# Shaping a minibinder against a metal efflux protein

The starting design is an 81-residue helical minibinder that lays its first and third helices against a helical face of its target. That target is an outer membrane protein of a cobalt-zinc-cadmium efflux system from Betaproteobacteria, possibly just one domain of it.

Target sequence: MNKALDEQIATDLWLKTELVQAYEALSAVQNEIGVLRNEILPAARSAFEVTNKGYELGRFSFLEVLDAQRTLFQNQILHVRALANYQRLINEIERLIGRPLNRVLNQRTTNSSVVKDYEE

Starting binder: EEEEEEEEEEEEEVKKLLKTLLKQLEILIKKLEENGIDTDKWAKKIKKLLKLLAKKDYDNIIEQFEEVEELIDDIIEEPEE

All structures and outcomes here are computed, and none has been checked by experiment.

Along helix 1, binder L17, L18 and L21 cover the target from F73 to V80, while binder K31 and N35 hydrogen bond to target N52 and Y55. Helix 3 lies over target L66, F73 and I77, with salt bridges to target R70 and R81. Mutations always refer to the binder, and each mutant is compared with the parent sequence, meaning the best design so far.

## Mutant 1: L17I

What happens when L17I moves a side-chain branch closer to the backbone of helix 1?

Prediction: The modelled interaction is about as strong as before. L17 rests on target H79, and isoleucine adds V80. However, binder L18 loses V80 and other contacts rearrange, so gains and losses may cancel. The parent sequence stays.

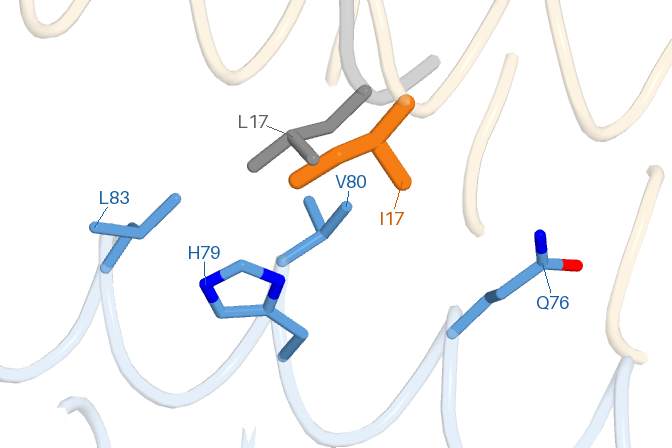
L17I near target Q76, H79, V80 and L83, with the old side chain gray, the new one orange and target residues blue. These views use one predicted model apiece and draw its polar contacts as dashes; the text follows the consensus of the predictions, so the two can differ.

## Mutant 2: E3Q

Does E3Q, which removes a charge near the start of helix 1, matter?

Prediction: Expected binding is essentially unchanged. Neither side chain holds a steady contact with the target, and E3 is retained.

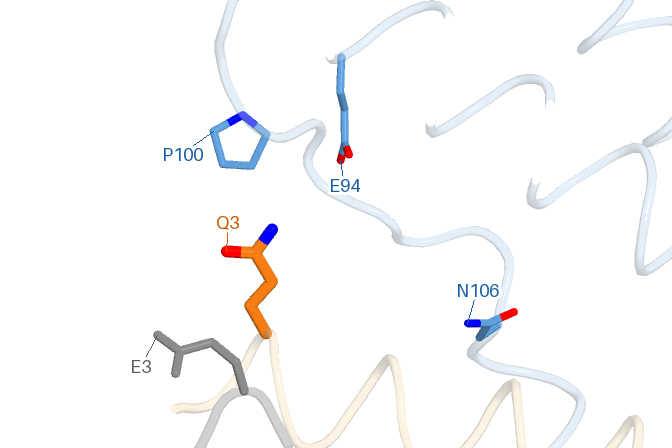
E3Q with target E94, P100 and N106.

## Mutant 3: L21I, I76F and P79A

How does the binder respond to L21I in helix 1, with I76F and P79A late in helix 3?

Prediction: This mutant comes out ahead and becomes the parent sequence. I76 lay against target L66, D67 and R70; in a shifted pose, F76 meets L66, Q69, R70 and F73. Its ring plausibly suits both the aromatic F73 and the hydrocarbon stems of the polar residues.

I21 keeps target F73 and Q76 but gives up I77. Position 79 only grazes the target either way, though alanine generally suits a helix better than proline. No single mutation can be given the credit.

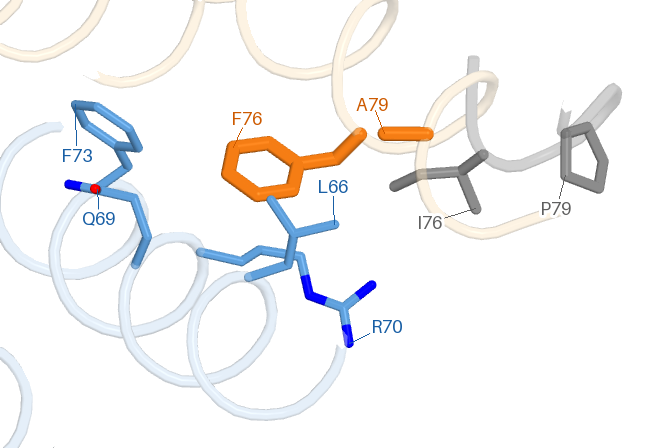
I76F and P79A with target L66, Q69, R70 and F73, the old binder laid onto the new pose.

## Mutant 4: N35Y

What does N35Y do by placing an aromatic ring at the end of helix 1?

Prediction: Binding is computed to weaken, so N35 stays. Asparagine touches target F62 and hydrogen bonds to target Y55. Tyrosine keeps only the F62 contact, suggesting that a bigger ring cannot make up for a well-placed amide.

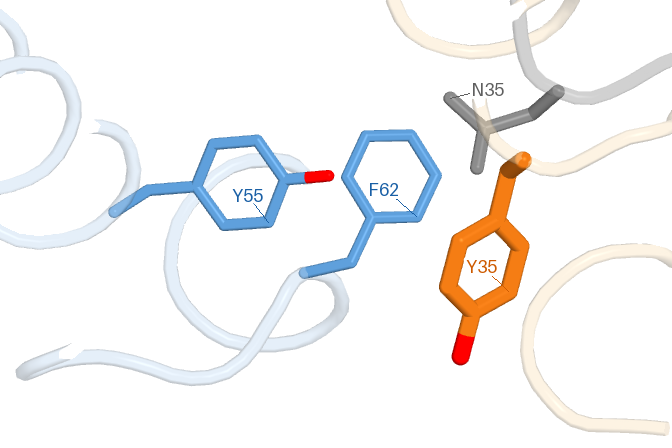
N35Y beside target Y55 and F62.

## Mutant 5: I72L

Does helix 3 distinguish between isomers in I72L?

Prediction: The two designs come out roughly level. I72 contacts target F73 and I77, whereas L72 contacts R70 and F73 as the pose shifts. Either hydrophobic shape seems acceptable, and the parent sequence is kept.

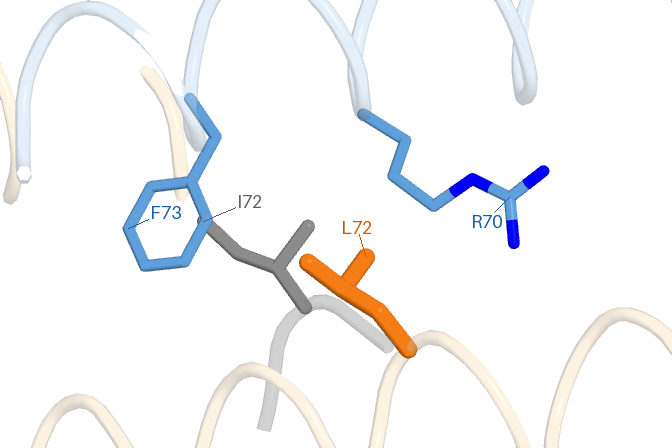
I72L with target R70 and F73, the old binder laid onto the new pose.

## Mutant 6: I21S, N35Q and F76L

What follows from combining I21S and N35Q in helix 1 with F76L in helix 3?

Prediction: The mutant falls far behind and is dropped. It has no reliable modelled pose, so its contacts cannot be read. Serine removes hydrophobic bulk beside target F73, glutamine lengthens the partner of target Y55, and leucine replaces the ring near target L66. Any of these could contribute.

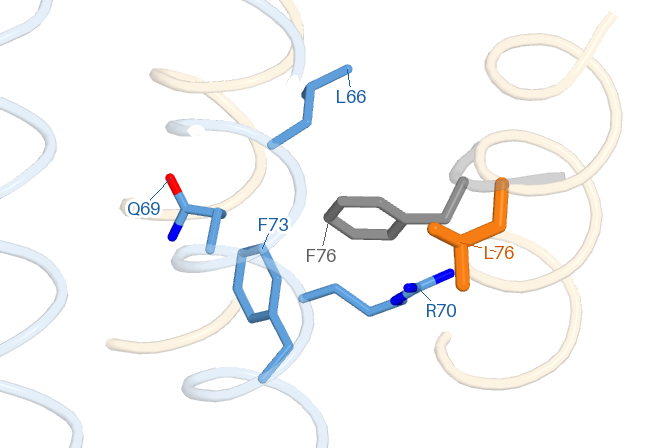
F76L with target L66, Q69, R70 and F73, the mutant laid onto the parent's pose.

## Mutant 7: F76W

How does a larger ring, F76W, fare in helix 3?

Prediction: It is expected to make a weaker binder, and F76 remains. Tryptophan keeps target L66 and R70 and adds D67, but loses Q69 and F73. The pose shifts, and binder E10 and E13 leave target Y86 and L83. Ring size and shape appear to matter beyond aromatic character alone.

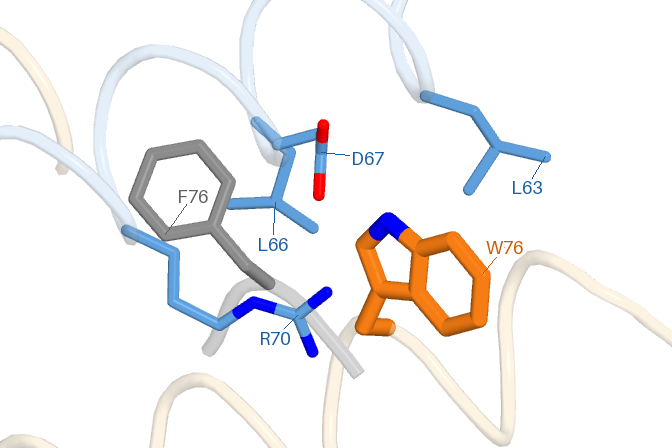
F76W with target L63, L66, D67 and R70, the old binder laid onto the new pose.

## Mutant 8: E3R and I21G

What if helix 1 takes both a charge reversal, E3R, and a side-chain removal, I21G?

Prediction: The modelled interaction gets much weaker, and neither mutation is kept. Where E3 only brushed target N102, R3 forms a salt bridge with E94 and a hydrogen bond to the L101 backbone. Meanwhile G21 loses target Q76 and scarcely reaches F73, and the pose shifts. Lost packing and glycine's poor helix propensity are likely causes, although the two mutations are not separated.

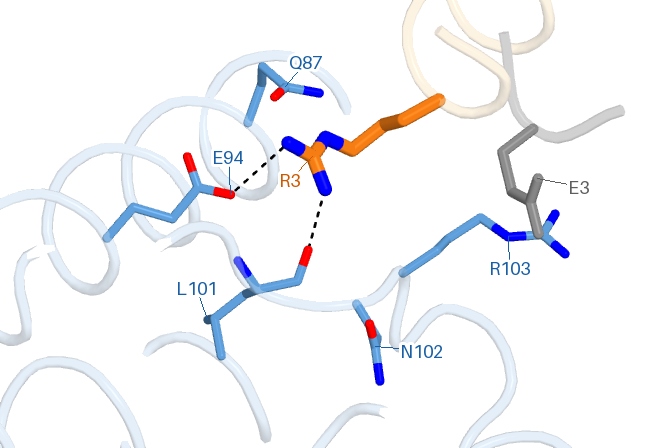
E3R with target Q87, E94, L101, N102 and R103, the old binder laid onto the new pose.

## Mutant 9: E34W and N35D

How do E34W and N35D together affect the end of helix 1?

Prediction: The pair is computed to be highly unfavorable and is discarded. E34 grazed target Y55, and W34 finds no steady partner. D35 loses the hydrogen bond to Y55 and most of its contact with target F62. A charge may sit poorly beside these rings, but tryptophan could share the blame.

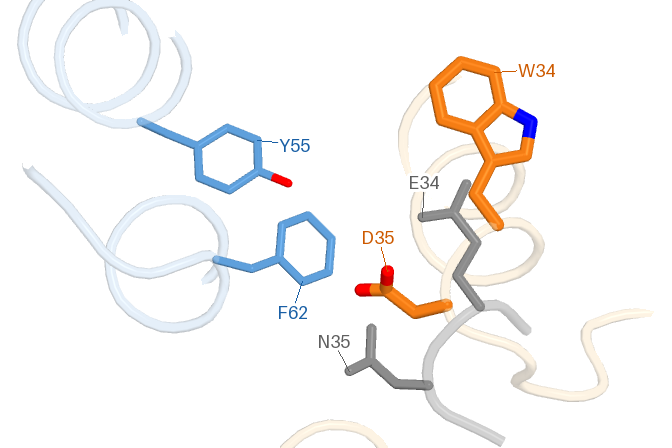
N35D and E34W near target Y55 and F62.

## Mutant 10: L17I

What does L17I do in a parent sequence that now carries I21, F76 and A79?

Prediction: It is predicted to boost binding and is carried forward. Both side chains contact target H79 and V80, so the contacts do not explain the gain. Since the same mutation was neutral earlier, its effect seems to depend on the surrounding sequence.

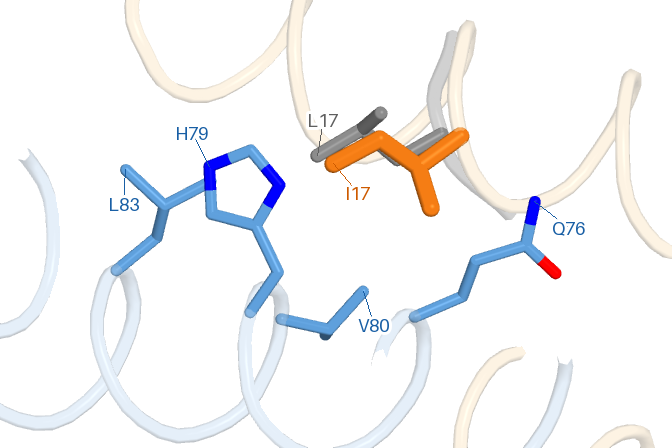
L17I with target Q76, H79, V80 and L83.

## Mutant 11: I21L and F76I

What happens when I21L and F76I restore the starting residues at these positions?

Prediction: The mutant is expected to be a much weaker binder, so the parent sequence stands. L21 meets target F73 and Q76, just as I21 does. In a shifted pose, I76 keeps target L66 and picks up L63, but loses Q69, R70 and F73. This points toward the missing ring, without excluding an effect at position 21.

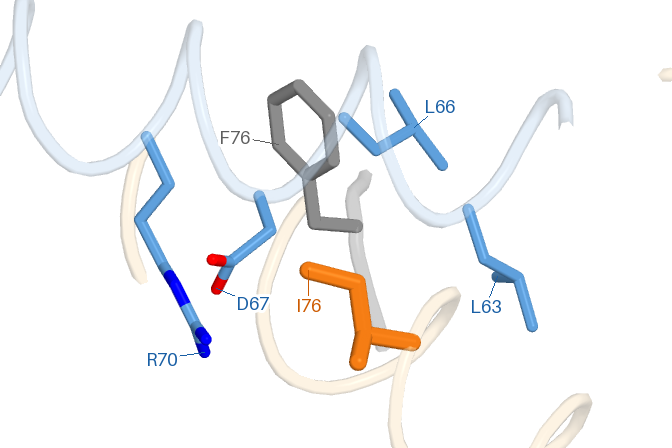
F76I with target L63, L66, D67 and R70, the old binder laid onto the new pose.

## Mutant 12: K31W, N35I and F76I

How does the design handle K31W and N35I in helix 1 alongside F76I in helix 3?

Prediction: It comes out far behind and is set aside, with no trustworthy pose to inspect. The mutations replace the residues that hydrogen bond to target N52 and Y55, along with the ring that meets target F73. Their separate costs are unknown.

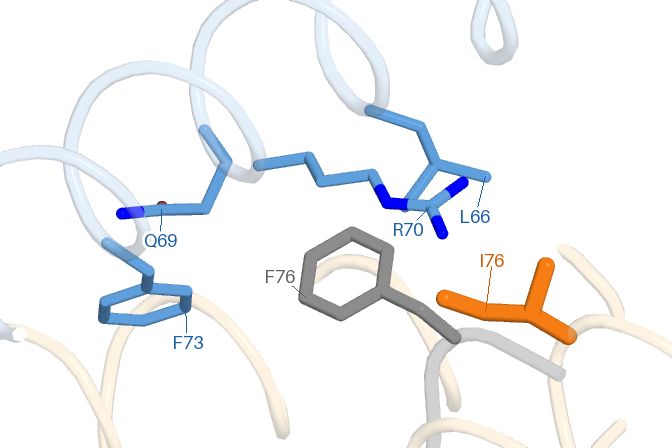
F76I with target L66, Q69, R70 and F73, the mutant laid onto the parent's pose.

## Mutant 13: E10I and V14I

What comes of two isoleucines, E10I and V14I, a turn apart early in helix 1?

Prediction: The modelled interaction gets stronger, and both enter the parent sequence. E10 touched target Y86, and I10 also reaches L83. V14 covered target V80 and L83, and I14 adds A84. Together they probably bury this nonpolar patch more fully, though neither is tested alone.

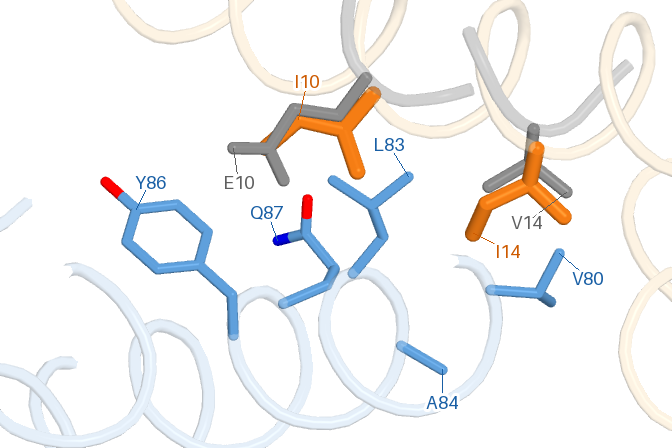
E10I and V14I with target V80, L83, A84, Y86 and Q87.

## Mutant 14: L28Y and E69Q

What is the effect of enlarging a helix 1 residue with L28Y while removing a helix 3 charge with E69Q?

Prediction: The pair is predicted to diminish binding and is not kept. Y28 presses against target L66 and Q69, which L28 only skimmed. Q69 of the binder still touches target I77, but has a hydrogen bond to target R81 where E69 had a salt bridge. The lost charge pairing may outweigh the added packing, or tyrosine may itself fit poorly.

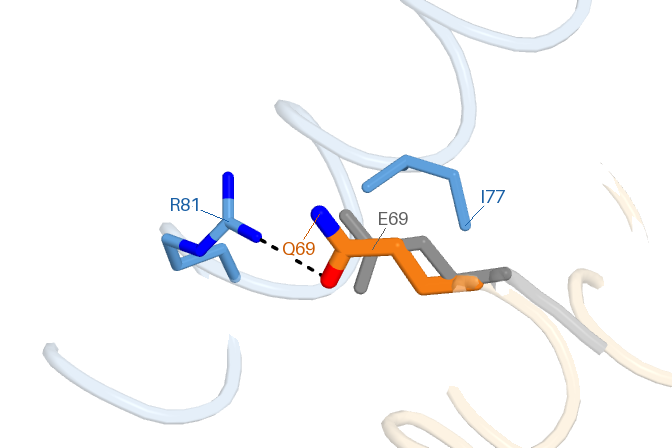
E69Q with target I77 and R81.

## Mutant 15: E3A

Does trimming the start of helix 1 with E3A make a difference?

Prediction: Computed binding holds about steady, and E3 stays. Glutamate now touches target P100 and N102 but sits near the like-charged E94. Alanine has no steady contact, so lost packing and relieved repulsion may balance, or both may be minor.

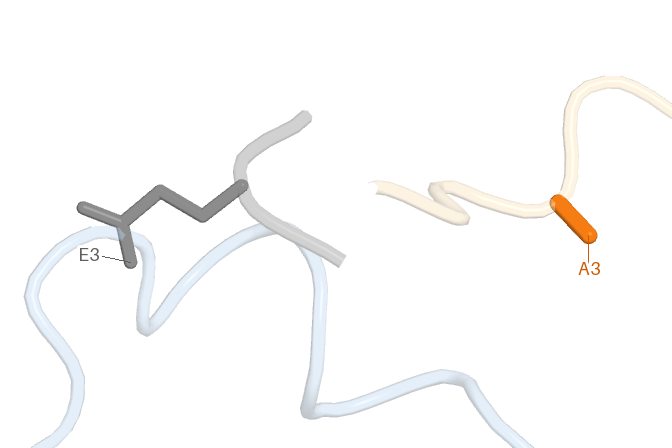
E3A, the old binder laid onto the new pose, with no target residue close enough to draw.

## Mutant 16: E6I and A54D

What do E6I in helix 1 and A54D in helix 2 contribute?

Prediction: The pair is computed to be about neutral, leaving the parent sequence in place. E6 brushed target Y86 and N102, while I6 settles against N102, a polar residue that probably offers little hydrophobic reward. Position 54 makes no steady target contact in either form.

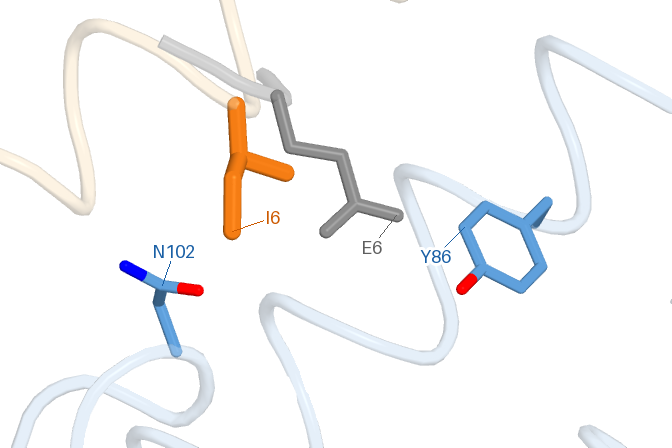
E6I with target Y86 and N102.

## The final design

The best design overall is mutant 13, carrying E10I, V14I, L17I, L21I, I76F and P79A. It comes out far ahead of the start in the prediction, with a confidently modelled interface.

Final binder: EEEEEEEEEIEEEIKKILKTILKQLEILIKKLEENGIDTDKWAKKIKKLLKLLAKKDYDNIIEQFEEVEELIDDIFEEAEE

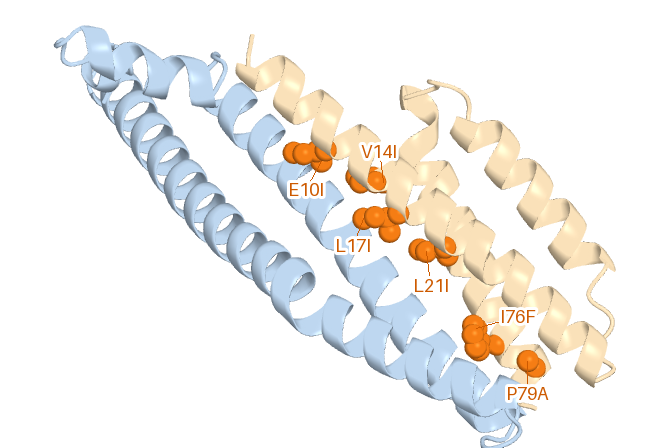
The whole final complex, with the target pale blue, the binder pale orange and side chains that differ from the start as orange spheres.

## What this target wants

The predictions favor a hydrophobic stripe on helix 1, with isoleucines at binder positions 10, 14, 17 and 21 covering the target from Y86 to F73. On helix 3, they favor phenylalanine at 76, against target L66, Q69, R70 and F73. Binder F65 and I72 extend that surface over target I77, and position 72 also tolerates leucine.

Polar contacts complete the modelled interface: binder K31 with target N52, N35 with Y55, Q24 with Q76, and salt bridges from binder E13, E69 and E80 to target R37, R81 and R70.

The predictions disfavor tyrosine at 35 and tryptophan at 76. Every other replacement of N35 or F76 also comes out behind, as do serine or glycine at 21 and the loss of charge at 69, though these appear only in combinations. Positions 3, 6 and 54 show little to gain from the substitutions tried.